Designing a minibinder against ribosomal RNA small subunit methyltransferase E

A histidine on a surface loop, met by both polar and nonpolar binder side chains, is the most distinctive residue of this site on ribosomal RNA small subunit methyltransferase E from Alphaproteobacteria. The structures and binding effects below, however plausible, are computed rather than measured.

Target sequence: MIPKPYSLRLFVPSDLGKNLGVVLDKTQSHYVATVMRRSAGDRIALFNGRDGEWLGELQDVHKNHCLVHVTEQLRPQLTEPDIELLFAPVKKVQTALIVQKATELGVASLQPVQTQRTNAERVREDKMELQAMEAAEQCERLNLPVVHGLVRLEQALAALEPERALVFCNERLTGKSAGTVLPNLAPSEKWAVVTGPEGGFTDEEIELISARPNTYAISLGPRILRAETAVIASLSLLQAFHGDWT

Starting binder, 74 residues: MRRFRVRLKAGATFRERLSAISGFLADIFEAGFEIMPFTPEEKEALYALLDRVLEFGDNGEDEEDLDAEFELDD

A model of the two together, with the target as the first chain:
Amino acid sequence: MIPKPYSLRLFVPSDLGKNLGVVLDKTQSHYVATVMRRSAGDRIALFNGRDGEWLGELQDVHKNHCLVHVTEQLRPQLTEPDIELLFAPVKKVQTALIVQKATELGVASLQPVQTQRTNAERVREDKMELQAMEAAEQCERLNLPVVHGLVRLEQALAALEPERALVFCNERLTGKSAGTVLPNLAPSEKWAVVTGPEGGFTDEEIELISARPNTYAISLGPRILRAETAVIASLSLLQAFHGDWT
Amino acid sequence: MRRFRVRLKAGATFRERLSAISGFLADIFEAGFEIMPFTPEEKEALYALLDRVLEFGDNGEDEEDLDAEFELDD
Repeated sequence: MIPKPYSLRLFVPSDLGKNLGVVLDKTQSHYVATVMRRSAGDRIALFNGRDGEWLGELQDVHKNHCLVHVTEQLRPQLTEPDIELLFAPVKKVQTALIVQKATELGVASLQPVQTQRTNAERVREDKMELQAMEAAEQCERLNLPVVHGLVRLEQALAALEPERALVFCNERLTGKSAGTVLPNLAPSEKWAVVTGPEGGFTDEEIELISARPNTYAISLGPRILRAETAVIASLSLLQAFHGDWT
Repeated sequence: MRRFRVRLKAGATFRERLSAISGFLADIFEAGFEIMPFTPEEKEALYALLDRVLEFGDNGEDEEDLDAEFELDD
């Protein structure tokens, strides 16, 4: 295995280009200086979602102010597939897992939705953004998903563009397995997946989702999956048949 | 001796403030200072500048024009 030319990757808001300077924020400076104990001359990777991935050399390492000299581009910017995840928030640990794994699986956006069986009346957008950023830094992604605030399921569905193909898991569905449905769908430039809370969608909610044009129900097999499992499975299958695994 | 300057108008956005700092550092790197040759006093002044620029993040506005200059020996 050939080692990478850097010891860590950080998402930064700064523009990136040859010879530019970057100042890391206080949280990132603490991480670099105190937690990871890096020194001047050490190399890190930076990305900002628009300029690709860049190699940087630490010029000054300080617990609150790390300075980086940007030296060379490692990879050009890549575009993720246009996949939106609409998900019902669950308990904190499982919601964090959903954010982490959806980011790894290449979603363009994360839209928490409130359903009848959802207990949360608000979400911590800032916490979800940090979780997505950490996942993107680890999984070598070149951008962050957009994290939206919590809205009602009906509002989220109404906001989807008509051309966006929506996939949802209906655990009561027979004869419409994901393995049959997904490969037979027409190509689309825009996708969404909607997943329910731990207790699932109500019958009224299933009818609401199914009534939307350009919407496709799938089954993920005969066992009841936890919400986070359904997210991972449905996104994986979508990437396999219509996304960047093809 | 070379002089490097940062100027920002009151109300500059966070992106504008980051860009100004990025350009200031790039000017130093283009002049050939690959290692920051700041004295301890110059580092304190630099860190005070960075605190002022970065503490106003996305949630704050800079209420005053910023005009800072550093003289560095080459």

The binder's first helix runs along target P13, L20, G21 and V23, with binder F29 reaching target Q59 and H69. Its second helix faces target D60, H62 and that loop histidine, H65. Each round mutates the working design, meaning the best so far, and is judged against it. All mutations are in the binder, and target residues are always labelled as such.

In round 1, R15Q, F29Q, Y47G and L50H together leave a much weaker predicted binder. No reliable pose emerges, so only the old contacts are informative. R15 forms a salt bridge with target D15, F29 rests on target G21, Q59 and H69, Y47 hydrogen-bonds to target D60, and L50 covers target V23 and H65. Removing an aromatic ring from each helix probably costs much buried surface, but no single mutation can be blamed.

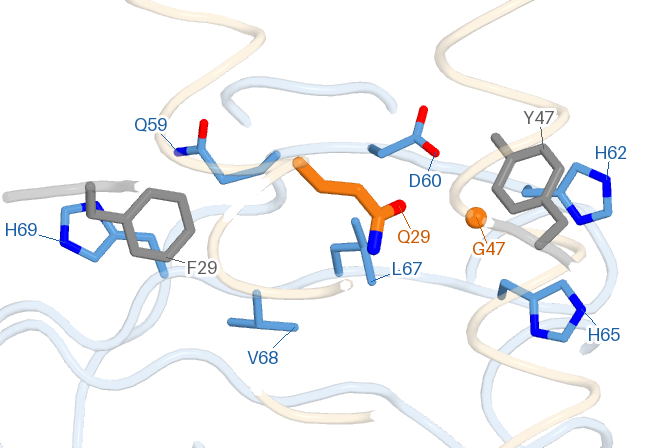
F29Q and Y47G laid onto the earlier pose near target Q59, D60, H65 and H69, with old side chains gray, new ones orange and target residues blue. Throughout, dashed lines are the polar contacts of just the one model drawn; the text follows the consensus of the predictions, so the two can differ.

Round 2 tries M36I, under which interaction with the target is predicted to be favoured. M36, in the loop between the helices, only grazes target Q59, whereas I36 hydrogen-bonds to it through the binder's backbone. F29 also gains packing against target L20. Since the new bond uses the main chain, the branched isoleucine may help by restricting the loop to a suitable shape. M36I joins the working design.

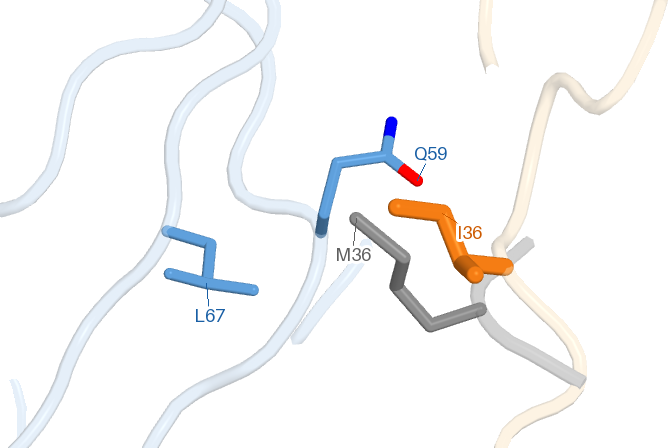
M36I beside target Q59 and L67.

The short version for round 3, with F29L, E30K, E34M and K43L: likely much worse binding. The variant cannot be placed on the target with confidence. It gives up the F29 ring that lies on target L20, Q59 and H69, and the K43 charge that pairs the second helix with target D60. E30 only brushes target N19, and E34 bonds to target Q59 through its backbone, so F29L and K43L are the more natural suspects, though neither is isolated.

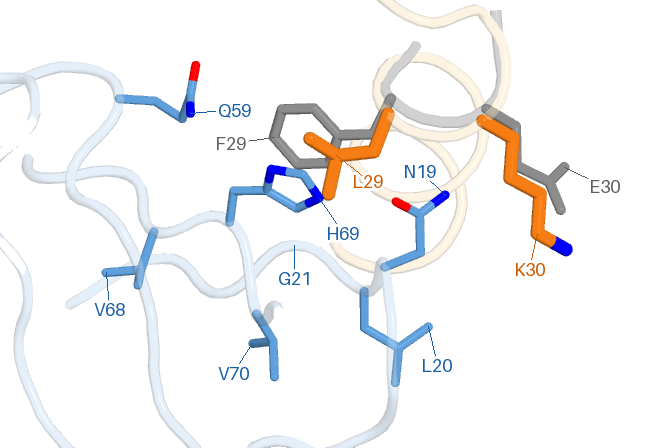
F29L and E30K laid onto the earlier pose near target N19, L20, Q59 and H69.

The round 4 variant, with R15L, F29L, K43H and L46K, looks like a far worse binder than the working design in the prediction. Again there is no dependable pose. The side chains that form salt bridges with target D15 and D60 are both replaced, the F29 ring goes, and a lysine lands in the second helix near the nonpolar target L67. Any of these could contribute.

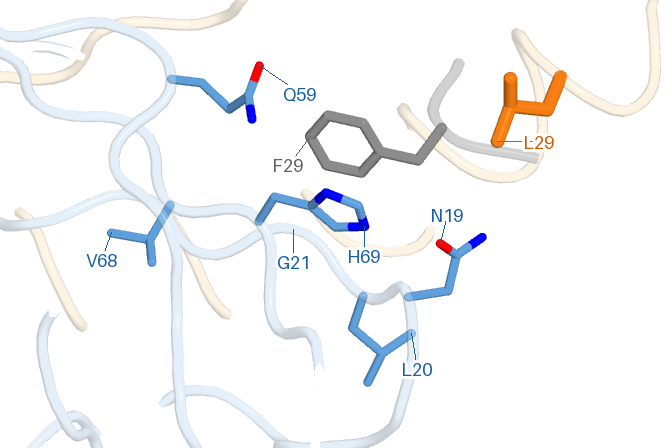
F29L laid onto the earlier pose near target L20, G21, Q59 and H69.

A note on L25F, in round 5: predicted binding stays put. L25, in the first helix, sits against target G21 and L67, while phenylalanine keeps only the contact with target L67. The position seems to accept a larger hydrophobic group without profiting from it, and leucine stays.

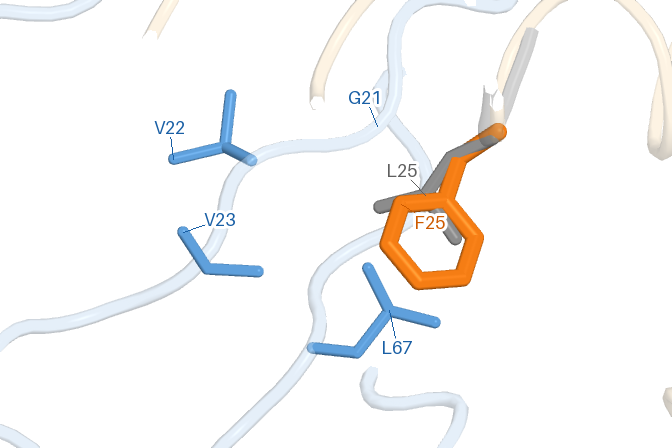
L25F beside target G21, V22, V23 and L67.

In round 6, L25S, I36V, K43E and L50M leave a binder expected to be much weaker. Its placement is uncertain. Serine removes most of the nonpolar surface that L25 offers target G21 and L67, and K43E puts a negative charge where lysine pairs with the acidic target D60. The changes at loop residue I36 and at L50 are chemically milder, but the effects cannot be separated.

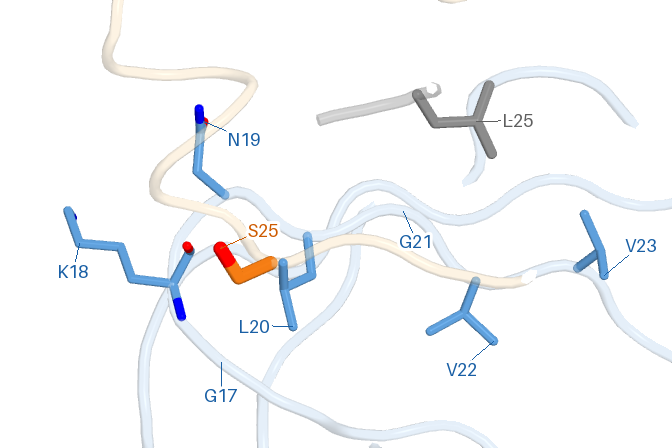
L25S laid onto the earlier pose near target L20, G21, V22 and V23.

Under D51S, in round 7, interaction with the target is predicted to be strongly disfavoured. D51, in the second helix, hydrogen-bonds to target H65, and with serine no convincing complex forms. Serine is shorter and uncharged, so it plausibly cannot stand in for a carboxylate as the histidine's partner. Here the loss belongs to a single mutation, and D51 stays.

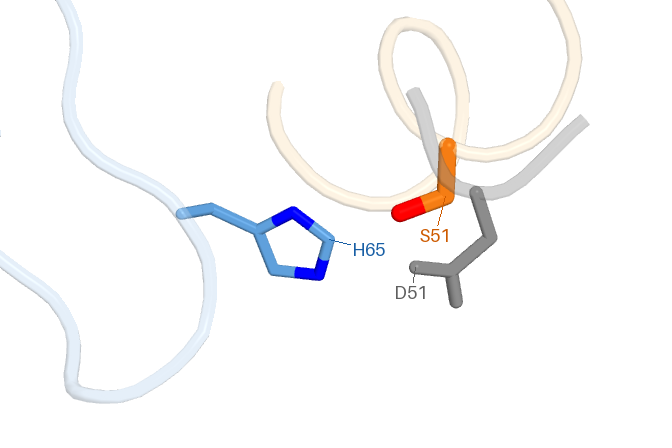
D51S laid onto the earlier pose beside target H65.

The short version for L50I, in round 8: likely no change in binding. Isoleucine lies against target V23 and H65 just as leucine does. Elsewhere, A26 gains a backbone hydrogen bond to target N19 while F29 loses its contact with target L20. The two isomers appear interchangeable here, and the working design keeps leucine.

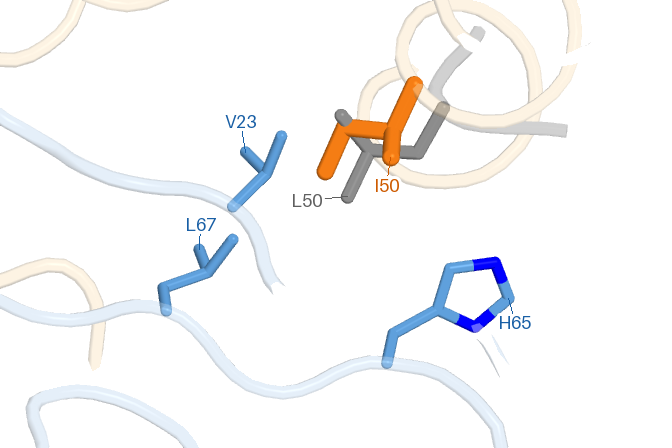
L50I beside target V23, H65 and L67.

The round 9 variant, with L25R, F29Y, L50K and L54I, is modelled as a far worse binder than the working design. It has no trustworthy pose. L25 and L50 cover a largely nonpolar surface that includes target V23 and L67, and burying arginine and lysine there would probably be costly. The added hydroxyl at position 29 or the reshaping of L54, next to target V23, may also matter.

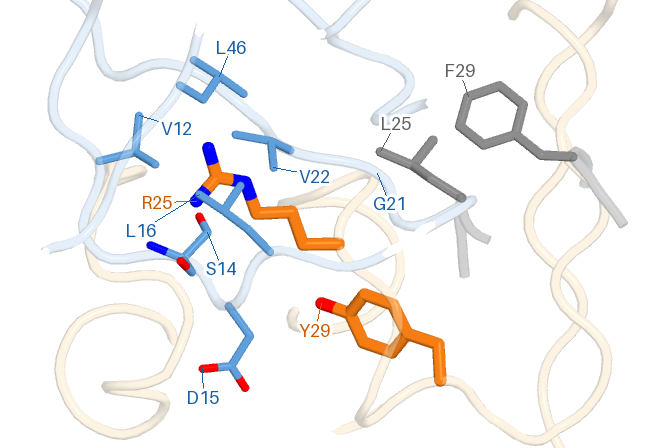
L25R and F29Y laid onto the earlier pose, with target S14, D15, G21 and V22.

A note on E34N, in round 10: predicted binding goes up. Loop residue E34 has a backbone hydrogen bond to target Q59, which N34 hardly reaches. Instead, its neighbour I35 gains a backbone bond to target Q59 and packs against target Q59 and L67. Meanwhile L25 loses contact with target L67, and L50 with target V23 and H65. The benefit may therefore come from a better-seated loop more than from asparagine's own contacts. E34N is carried forward.

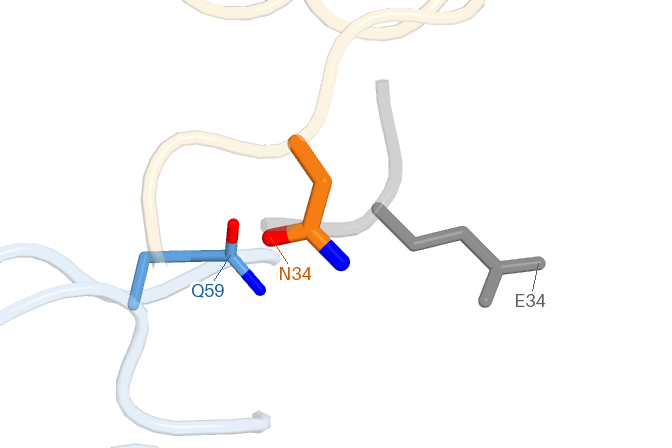
E34N beside target Q59.

In round 11, A26M leaves an equally good predicted binder. A26, in the first helix, touches target L20, and the longer methionine reaches target N19 as well. The added contact may be too exposed to repay the cost of ordering a flexible side chain. The working design is unchanged.

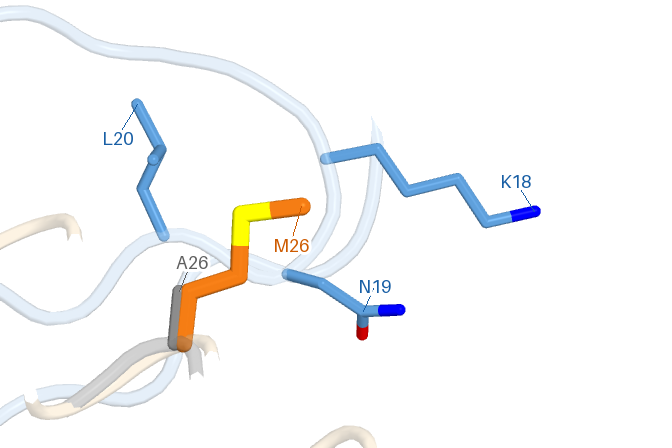
A26M beside target K18, N19 and L20.

Round 12 combines A10P, A26M, P37N and Y47H, and under this variant interaction with the target is expected to be favoured. Loop positions 10 and 37 make no lasting target contact before or after, and M26 again meets target N19 and L20. Y47 hydrogen-bonds to target D60 and lies against target D60, H65 and L67. H47 bonds to both target D60 and H65, while packing against target H62, H65 and L67. L25 and L46 also gain contact with target L67 as I35 loses it.

Histidine's ring can donate and accept hydrogen bonds at once, which suits a position between an aspartate and another histidine. That makes Y47H an attractive explanation, especially as A26M alone is neutral, but the loop mutations could also help by shaping the binder. All four enter the working design.

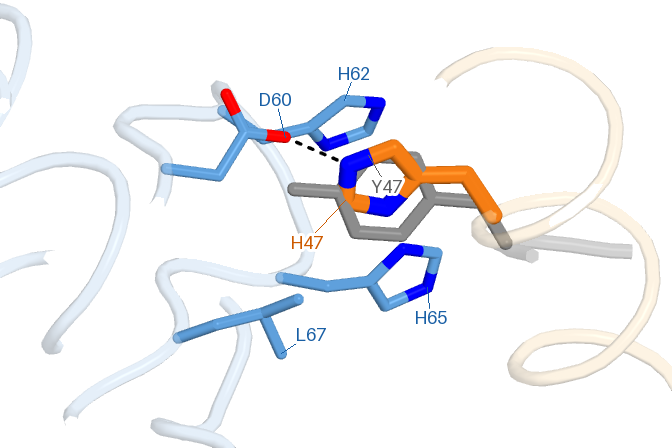
Y47H among target D60, H62, H65 and L67.

The short version for I36R, in round 13: binding is likely unchanged. Arginine keeps isoleucine's packing against target A40 and Q59 and its main-chain bond to the backbone of target Q59. It adds contact with target G41 and a salt bridge to target E57. Exposed ion pairs compete with water and often yield little, which may be the case here. Both residues support the backbone bond, and isoleucine stays.

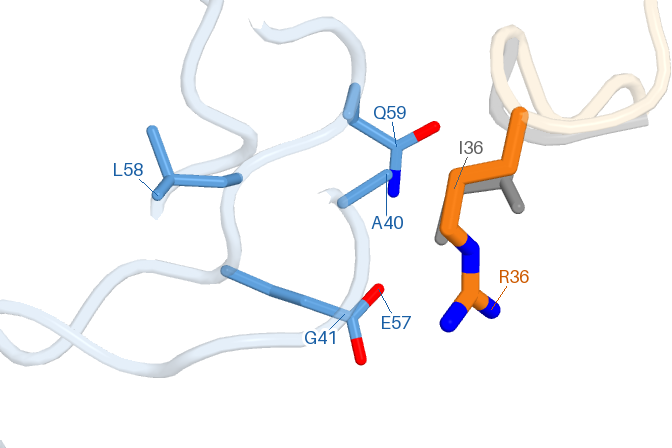
I36R beside target A40, G41, E57 and Q59.

The L54V variant of round 14 looks, as computed, like a far worse binder than the working design. L54, in the second helix, only skims target H65, whereas valine packs against target K26 and H65. New contacts also form from E30 to target N19, I35 to target L67 and H47 to target D60. However, L18 leaves target P13, I21 leaves target V23, and I36 loses its backbone pairing with target Q59. Such scattered changes suggest that the whole binder shifts, perhaps because a residue branched next to the backbone sits less well in a helix.

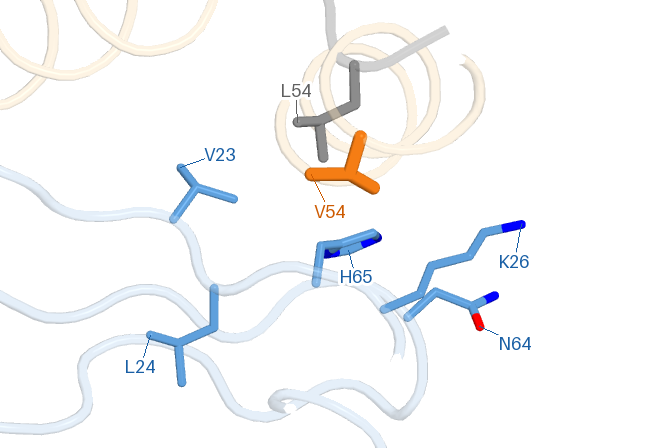
L54V near target V23, K26 and H65, with the old binder laid onto the new pose.

A note on F14L, in round 15: computed binding holds steady. By now F14, early in the first helix, makes only glancing contact with target P13, and leucine makes no consistent contact at all. There seems to be little to lose here, and the mutation is not adopted.

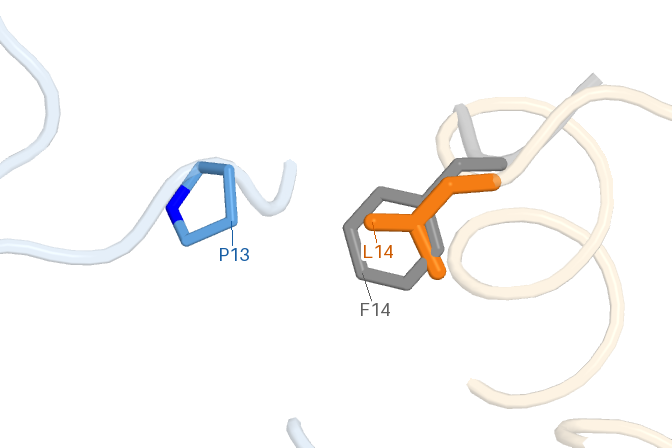
F14L beside target P13.

In round 16, I21F, F29L, E30V and D51E leave a much weaker binder in the prediction. Locally little seems to change: F21 still meets target V23, L29 still meets target Q59 and H69, and E51 still bonds to target H65. V30 packs against target N19, which E30 only brushes, and L50 regains target V23. But L18 loses target P13, K43 no longer packs against target D60, and H47 loses its hydrogen bond to target H65. Resized side chains may keep their partners while displacing their neighbours, though which mutation does so is unresolved.

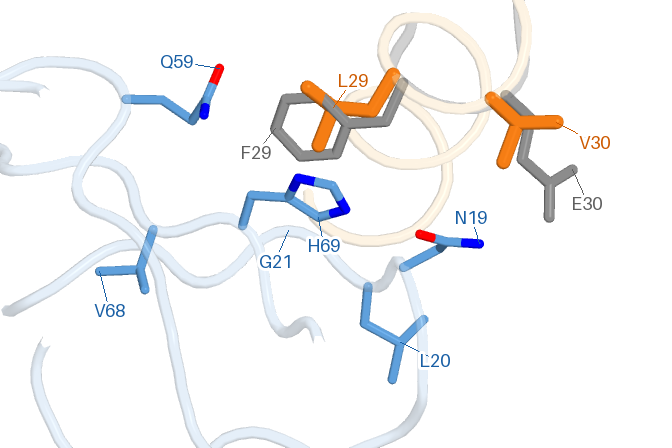
F29L and E30V near target N19, L20, Q59 and H69.

Under F14R, in round 17, interaction with the target is predicted to be unaffected. A marginal contact with target P13 gives way to an equally marginal one with target D25, without a salt bridge. Together with F14L, this suggests that position 14 lies on the fringe of the interface. Phenylalanine stays.

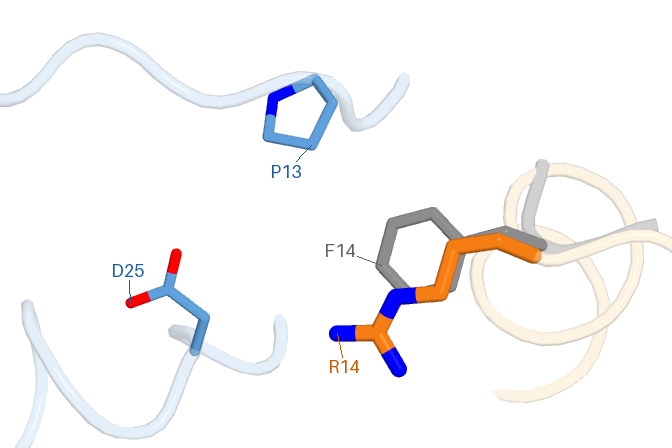
F14R with target P13 and D25.

The short version for H47S, in round 18: likely worse binding. Serine keeps a hydrogen bond to target H65 but loses the bond to target D60 and the ring's packing against target H62, H65 and L67. K43 also loses its salt bridge and packing with target D60. Position 47 appears to need a side chain large enough to fill this spot and reach the aspartate, as both tyrosine and histidine do.

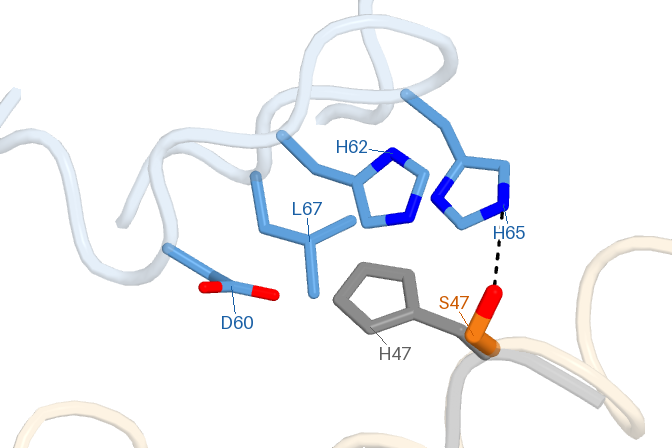
H47S among target D60, H62, H65 and L67.

The best design overall is that of round 12, which carries A10P, A26M, E34N, M36I, P37N and Y47H and is predicted to bind far better than the start. Its interface is modelled with confidence, and in it N34 hydrogen-bonds to target Q59 alongside the backbones of I35 and I36.

Final sequence: MRRFRVRLKPGATFRERLSAISGFLMDIFEAGFNIINFTPEEKEALHALLDRVLEFGDNGEDEEDLDAEFELDD

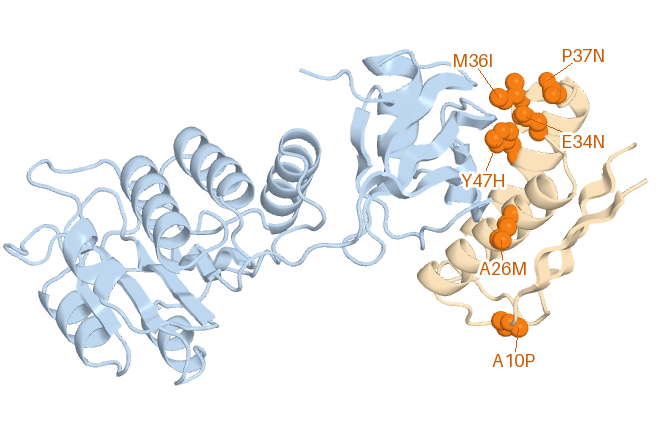
The whole final complex, with the target pale blue, the binder pale orange and the side chains that differ from the start as orange spheres.

Against this target, the predictions favour a second helix that engages target D60 and H65, with aspartate at binder position 51, a hydrogen-bonding ring such as histidine at 47, and leucine nearby at 54. They also favour a loop whose backbone pairs with target Q59, with asparagine at 34 and isoleucine or arginine at 36. Hydrophobic residues at 25 and 50 suit the surface around target V23 and L67, with some freedom of shape. Phenylalanine at 29 and the salt-bridging R15 and K43 seem worth keeping, although they are only ever changed alongside other residues.

The predictions argue against serine at 47 or 51 and valine at 54 and, less directly, against polar or charged residues at 25, 46 and 50 or an acid facing target D60. The changes tried at position 14, and the extra contacts from M26 or R36, bring no predicted gain on their own.